# Side chain by side chain: a nanobody against a Mesorhizobium PDZ protein

The target is a PDZ domain-containing protein from an unclassified Mesorhizobium, possibly just one domain of it: MELMVQLAEANTVSMRLIKGEGLLAGVVLTDISPDSAAYGRTDGAEIASVDPESNAAAAGLSAGDFIVSVDQHPVHSATQVAQSARRSDRLLLLGIFHGGGMQYVVVR

The starting binder is a 121-residue nanobody: QVQLQESGGGLEQPGGSLRLSCATSGVTGRIFSIGWYRQAPGKQRELVATFYHGTIINYADFVEGRFTISRDNAKNTVYLQMNGLRPEDTAVYYCHAVIIDLEELLLINYWGQGTQVTVSS

Predicted structure:
């Protein structure tokens, strides 16, 4: 039998995005994607999108950056980043994994 | 509706070459990542090469410089040039795209149907 009918193109698992609030307004966060070279190597959250008019963009955050700490406390998920950021209303000190190196970024 | 259509698979000799193509259509959001995975019989699907956040390229270690991912945005097509083929490259190769939907706050995965690559032993 040579007739093969492929009956489906499948959407597979969606990952939820989390909007940043307060000092992270304009940042959209996700857990680290399996497509990333950082998957399994870096713990934290990935920046999926940054509004170019936001304070986060002005501070130098960009899509593809990984947030690994908030106010010097390690974070392990997008939810934790969002929750930790709510504790501060004047500035955030973010530990960022960027281009293979660790750096700190202040968002005001 | 996002659709991914692979082509270019086939039979090759060790050391040979193939070029895989993935034509995309129906994309209305931003592409978060796009590239290629493969699955050999009895093995888990594994990443081969991706474009990530537009310009970042990620290759699996096993590629060892033999494969090159590229794209033609005017044709909405992503390519995998496969050189130095080995029997262990035998697998179904899948185009994979992740689309960001900022209104629904989702990353949505799409898979093509796959194209068979077979390298004789």
């Amino acid at each position: 039998m040579e007739l093969m009918v492929q009956l489906a193109e499948a959407n597979t698992v969606s990952m939820r995005l989390i909007k940043g609030e307060g000092l992270l307004a304009g940042v959209v966060l996700t857990d680290i994607s399996p497509d990333s070279a950082a998957y399994g190597r870096t713990d934290g959250a990935e920046i999926a999108s940054v509004d170019p008019e936001s304070n986060a963009a002005a501070a130098g955050l960009s899509a593809g950056d990984f947030i690994v700490s908030v106010d010097q406390h390690p974070v392990h998920s997008a939810t934790q980043v969002a929750q930790s950021a709510r504790r501060s209303d004047r500035l955030l000190l973010l530990g960022i994994f960027h281009g293979g190196g660790m750096q700190y970024v202040v968002v005001r | 509706q996002v659709q991914l259509q692979e082509s270019g698979g086939g039979l090759e000799q060790p050391g040979g070459s193939l070029r895989l193509s993935c034509a995309t259509s129906g994309v209305t959001g931003r592409i978060f990542s796009i590239g290629w995975y493969r699955q050999a019989p009895g093995k888990q699907r594994e990443l081969v090469a991706t474009f990530y956040h537009g310009t970042i390229i990620n290759y699996a270690d096993f590629v060892e410089g033999r494969f090159t991912i590229s794209r033609d945005n005017a044709k909405n097509t992503v390519y995998l040039q496969m050189n130095g083929l080995r029997p262990e490259d035998t697998a179904v190769y899948y185009c994979h795209a992740v689309i960001i939907d900022l209104e629904e706050l989702l990353l949505i995965n799409y898979w093509g149907q796959g194209t068979q690559v077979t390298v004789s032993s």

The site includes target strand residues S14 to R16, V28, T30 and E46 to S49, along with loop residues such as L17, K19 and D35. All three of the nanobody's binding loops (CDR1, CDR2 and CDR3) reach it. Numbering runs sequentially along each chain, not by an antibody scheme.

Every structure and binding effect here is a computational prediction rather than an experimental result. Each trial makes a substitution in the nanobody and compares it with the parent sequence, the best design so far.

## What does R30P do in CDR1?

R30P is predicted to weaken binding. The parent's arginine hydrogen-bonds to the backbone of target A48, and the proline variant has no reliable modelled pose. Proline cannot donate a hydrogen bond, which may contribute.

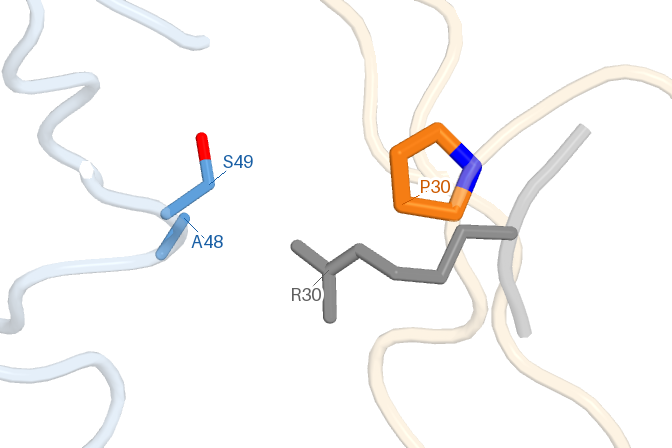
R30P near target A48 and S49, with the old side chain gray, the new one orange and target residues blue. In every panel, a dashed line is a polar contact in that particular model; the text follows the consensus of the predictions, so the two can differ.

## How does L105I affect CDR3?

L105I is a much poorer predicted binder. The leucine pairs backbone to backbone with target L17 and rests against L17 and K19. With isoleucine, the complex cannot be placed confidently. Branching closer to the backbone might disturb that pairing.

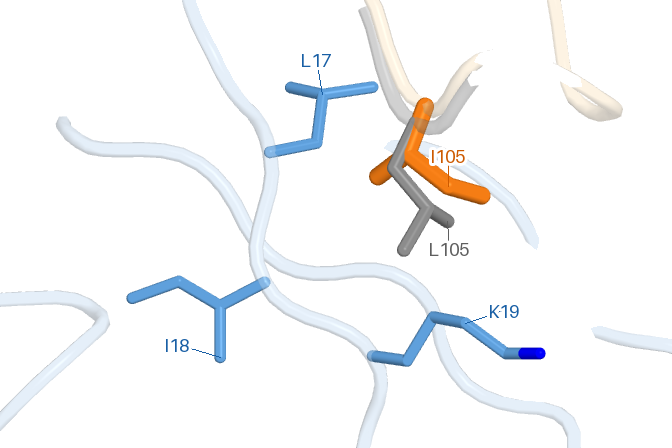
L105I beside target L17, I18 and K19.

## What happens with R30W?

R30W underperforms in silico, and its binding position is uncertain. Tryptophan can donate a hydrogen bond, but its rigid rings may not reach the backbone of target A48 as flexible arginine does.

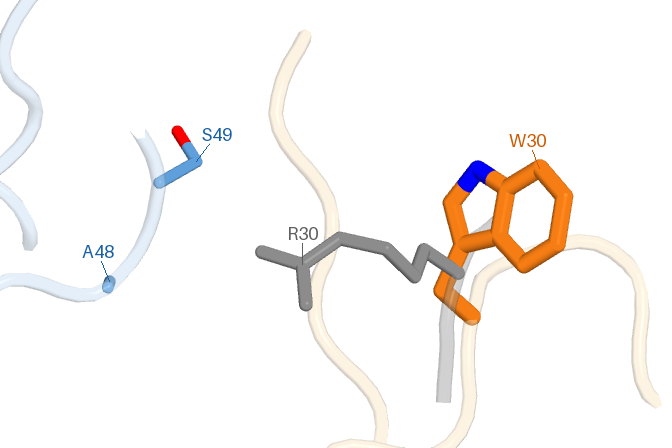
R30W near target A48 and S49.

## How does CDR1 respond to F32L?

The modelled interaction gets weaker. Phenylalanine lies against target A48, whereas leucine makes no consistent contact. Binder H96 gains a hydrogen bond to target D35, but binder I100 and L106 lose their packing on target L17 and R16, respectively. The ring may help seat the neighbouring loop.

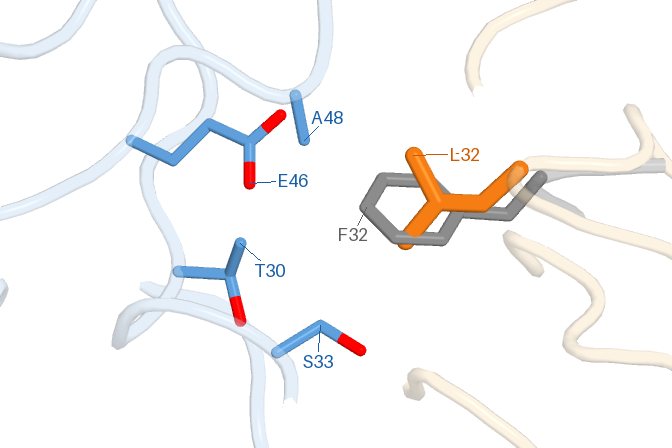
F32L with target T30, S33, E46 and A48.

## What does L107D change in CDR3?

L107D is expected to hurt badly. Leucine forms a backbone hydrogen bond with target M15 and nestles against M15, L17 and T30. Aspartate yields no trustworthy pose, plausibly because a charge is costly on this largely nonpolar patch.

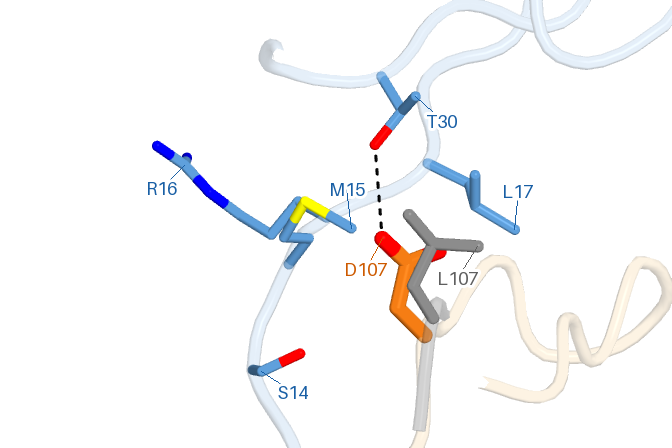
L107D among target S14, M15, R16, L17 and T30.

## How does H53Y fare in CDR2?

H53Y is a poorer predicted binder. Histidine hydrogen-bonds to target E46 and the G64 backbone while touching A48, A63 and G64. The tyrosine variant's placement is unresolved, but its longer side chain may not fit that compact arrangement.

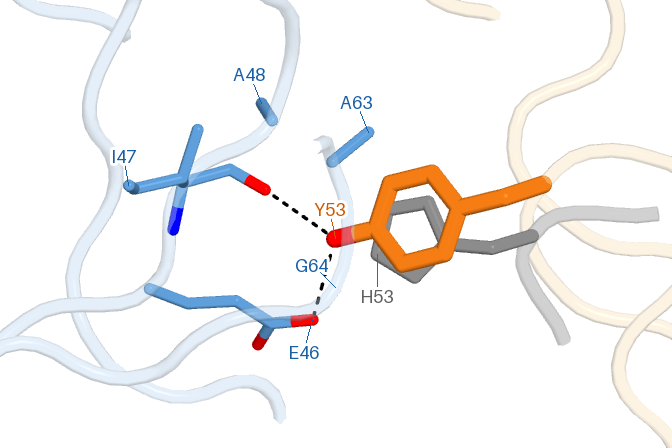
H53Y near target E46, I47, A48, A63 and G64.

## What is the effect of F32D?

F32D is predicted to weaken binding, and no dependable pose emerges. It swaps the ring that covers target A48 for a small acid. As with leucine, losing that broad surface is a likely cost.

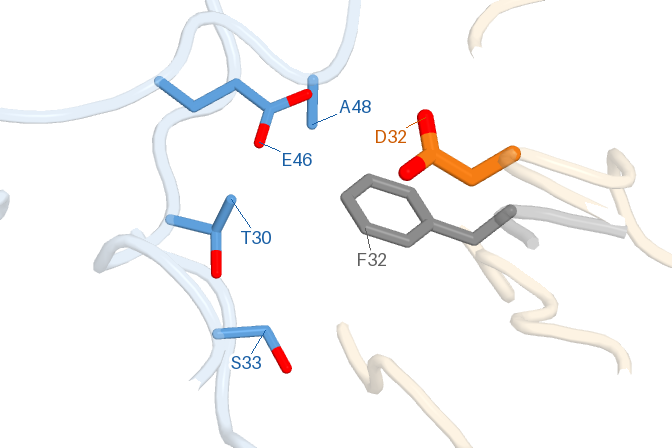
F32D with target T30, S33, E46 and A48.

## What does L106W do in CDR3?

L106W performs about the same in silico and is not carried forward. Tryptophan keeps leucine's contacts with target S14 and R16 and adds M15, while binder I100 loses its packing on target A48. There seems to be room for bulk here, but no net reward.

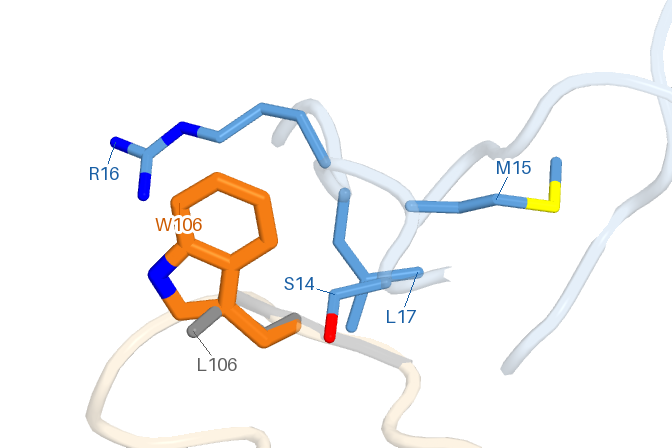
L106W along target S14, M15, R16 and L17.

## And what about L106H?

L106H is expected to hurt. Histidine only grazes target S14, M15 and L17, giving up R16, and binder I100 again loses target A48. Since tryptophan shares that last loss, histidine's own poor packing is the likelier explanation.

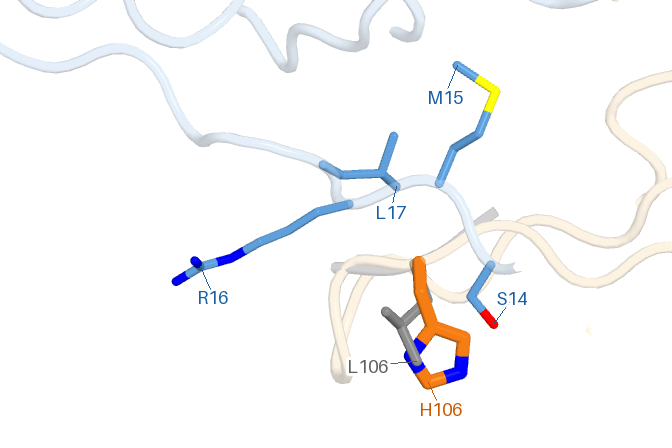
L106H along target S14, M15, R16 and L17.

## How does L107Y compare?

L107Y underperforms in silico and leaves the pose in doubt. Tyrosine offers plenty of nonpolar surface, but its flat ring may not fit where leucine meets target M15, L17 and T30.

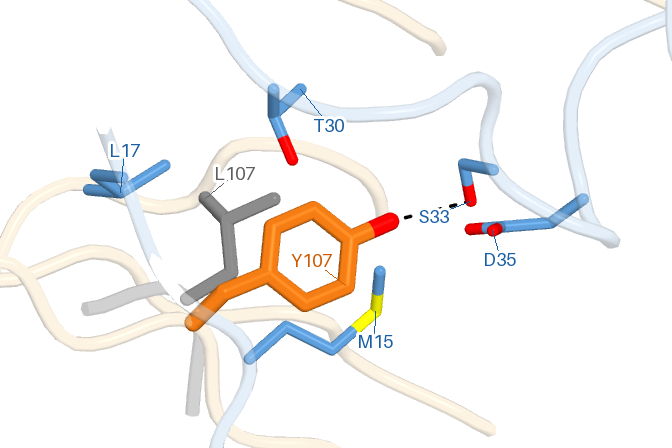
L107Y with target M15, L17, T30, S33 and D35.

## What does F32I do to CDR1?

The modelled interaction gets much weaker, with no reliable pose. Like leucine and aspartate, isoleucine lacks the ring that lies on target A48. The contacts do not explain why it costs more than either.

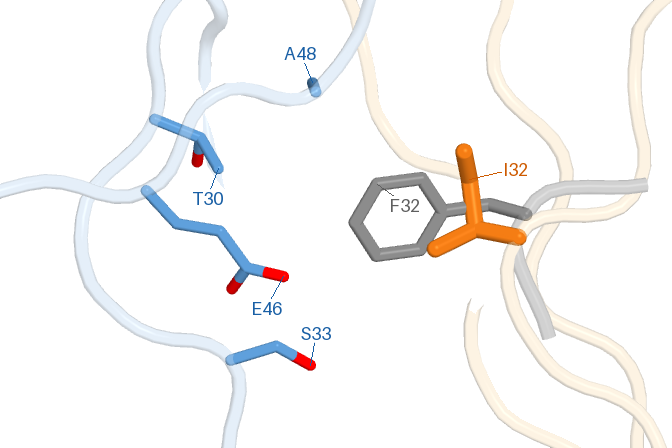
F32I with target T30, S33, E46 and A48.

## Where does L107F land?

L107F is predicted to weaken binding sharply, and its placement is uncertain. With an acid and both aromatics falling short, the patch at target M15, L17 and T30 appears to need leucine's shape as well as its greasiness. Why phenylalanine trails tyrosine is unclear.

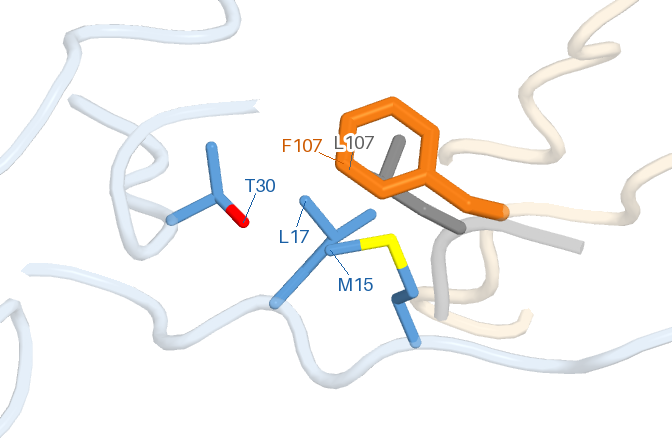
L107F against target M15, L17 and T30.

## What comes of R30S?

R30S is expected to hurt, and it gives no convincing pose. Serine is probably too short to reproduce the bond to target A48. All three replacements suggest that arginine's long, flexible donor suits this parent sequence.

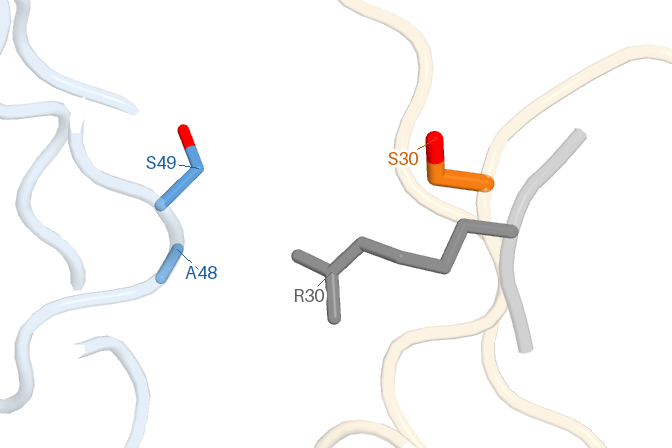
R30S near target A48 and S49.

## How does N109R change CDR3?

N109R outperforms in silico and enters the parent sequence. Asparagine touches target T12 and hydrogen-bonds to the V13 backbone. Arginine instead forms a salt bridge, a pairing of opposite charges, with target D35, and binder T50 gains a hydrogen bond to the D35 backbone. Closer engagement of this acidic loop plausibly explains the gain.

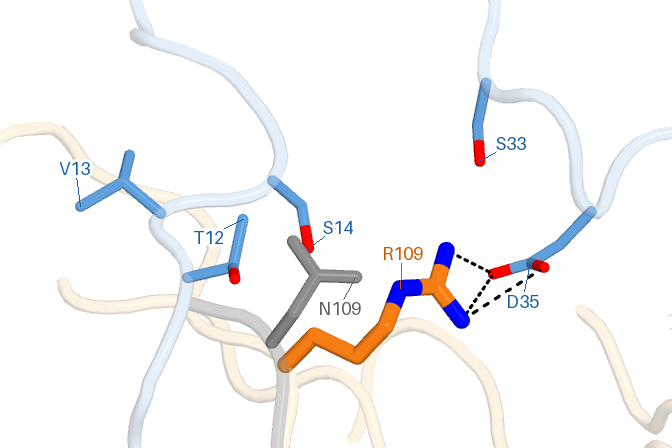
N109R with target T12, V13, S14, S33 and D35.

## What does Y52R do in CDR2?

Added to N109R, Y52R is predicted to strengthen binding and is kept. Tyrosine lies against target S33, D35, S36 and E46, hydrogen-bonding to E46. Arginine forms salt bridges with both D35 and E46, bonds to the D35 backbone and still touches S36. A positive charge between these acids seems a natural match.

Binder F32 also spreads onto target T30 and E46. Meanwhile, binder S33 and L47 lose their packing on D35, and T50 loses its hydrogen bond.

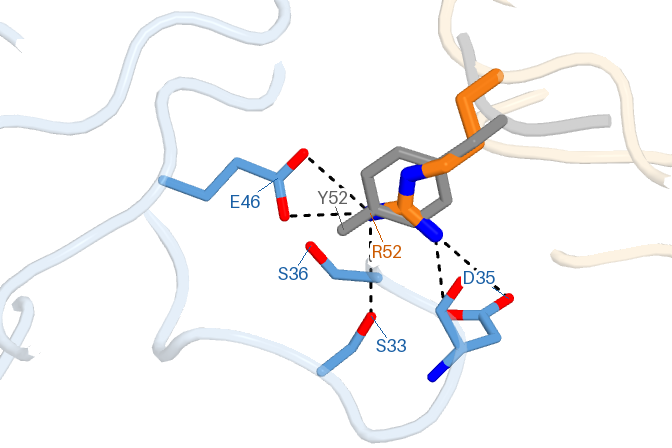
Y52R among target S33, D35, S36 and E46.

## What happens with H96Y at the base of CDR3?

H96Y is a far better predicted binder and joins N109R and Y52R in the parent sequence. Histidine scarcely reaches target D35, while tyrosine both packs against it and hydrogen-bonds to it, probably thanks to its longer reach and hydroxyl tip.

Binder L47 regains contact with D35, N58 bonds to the D35 backbone, and F32 extends to target S33. The whole neighbourhood appears to fit more snugly.

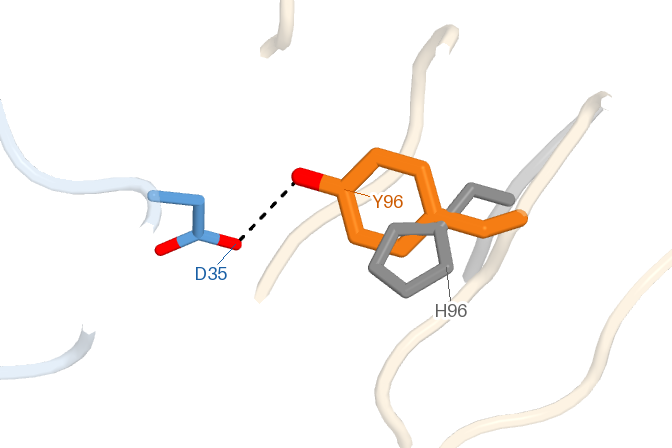
H96Y beside target D35.

## How does R109K compare?

Predicted binding is essentially unchanged, so arginine stays. In this parent, R109 no longer bridges to target D35, but touches V13 and pairs with its backbone. Lysine makes a backbone hydrogen bond to target N11 instead, and binder D61 loses a salt bridge with target R41. Either long, positive side chain seems acceptable.

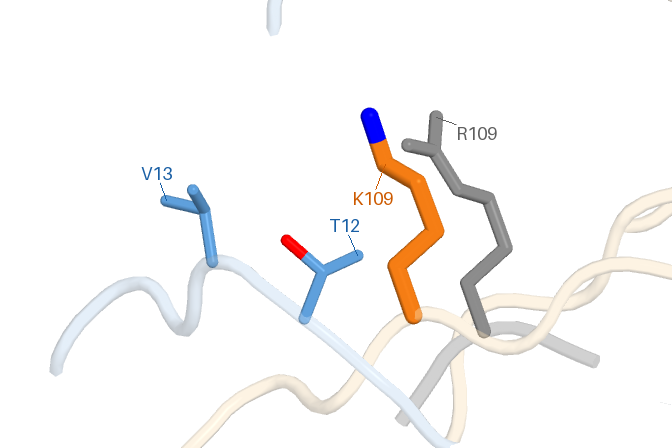
R109K near target T12 and V13.

## The resulting design

The best design carries Y52R/H96Y/N109R. It far outperforms the start in silico, and its interface is modelled with confidence.

Its sequence is: QVQLQESGGGLEQPGGSLRLSCATSGVTGRIFSIGWYRQAPGKQRELVATFRHGTIINYADFVEGRFTISRDNAKNTVYLQMNGLRPEDTAVYYCYAVIIDLEELLLIRYWGQGTQVTVSS

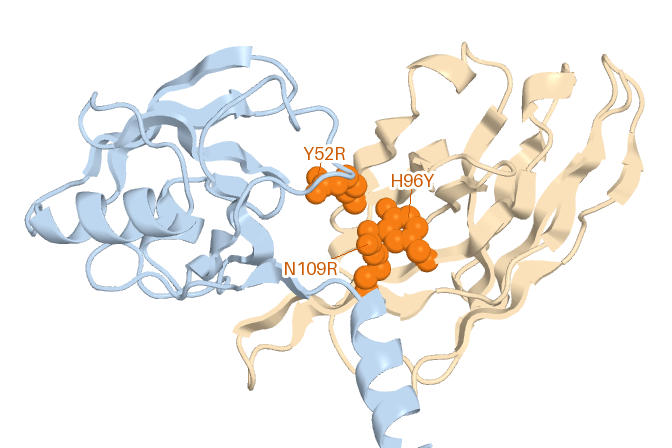
The final complex, with the target pale blue, the binder pale orange and side chains that differ from the start as orange spheres.

## What does this target want from a binder?

The predictions favor surrounding target D35 with complementary partners. Arginine at binder position 52 bridges D35 and E46, and tyrosine at 96 supplies both packing and a hydrogen bond, supported by binder S33, L47 and N58. Position 109 does well with arginine or lysine, although a salt bridge there does not persist.

They also favor leucines at binder 105 and 107, whose backbones pair with target L17 and M15. Avoid isoleucine at 105 and aspartate or aromatics at 107. Position 106 accepts leucine or tryptophan, but histidine is disfavored.

Around target A48, the models prefer phenylalanine at binder 32 over aliphatic or acidic replacements, and histidine at 53 over tyrosine. Arginine at 30 beats proline, tryptophan and serine in the starting design, though it is not among the final contacts. Overall, the predicted recipe is to preserve the closely fitted nonpolar side chains and bring positive charge and hydrogen-bond donors to the target's acids.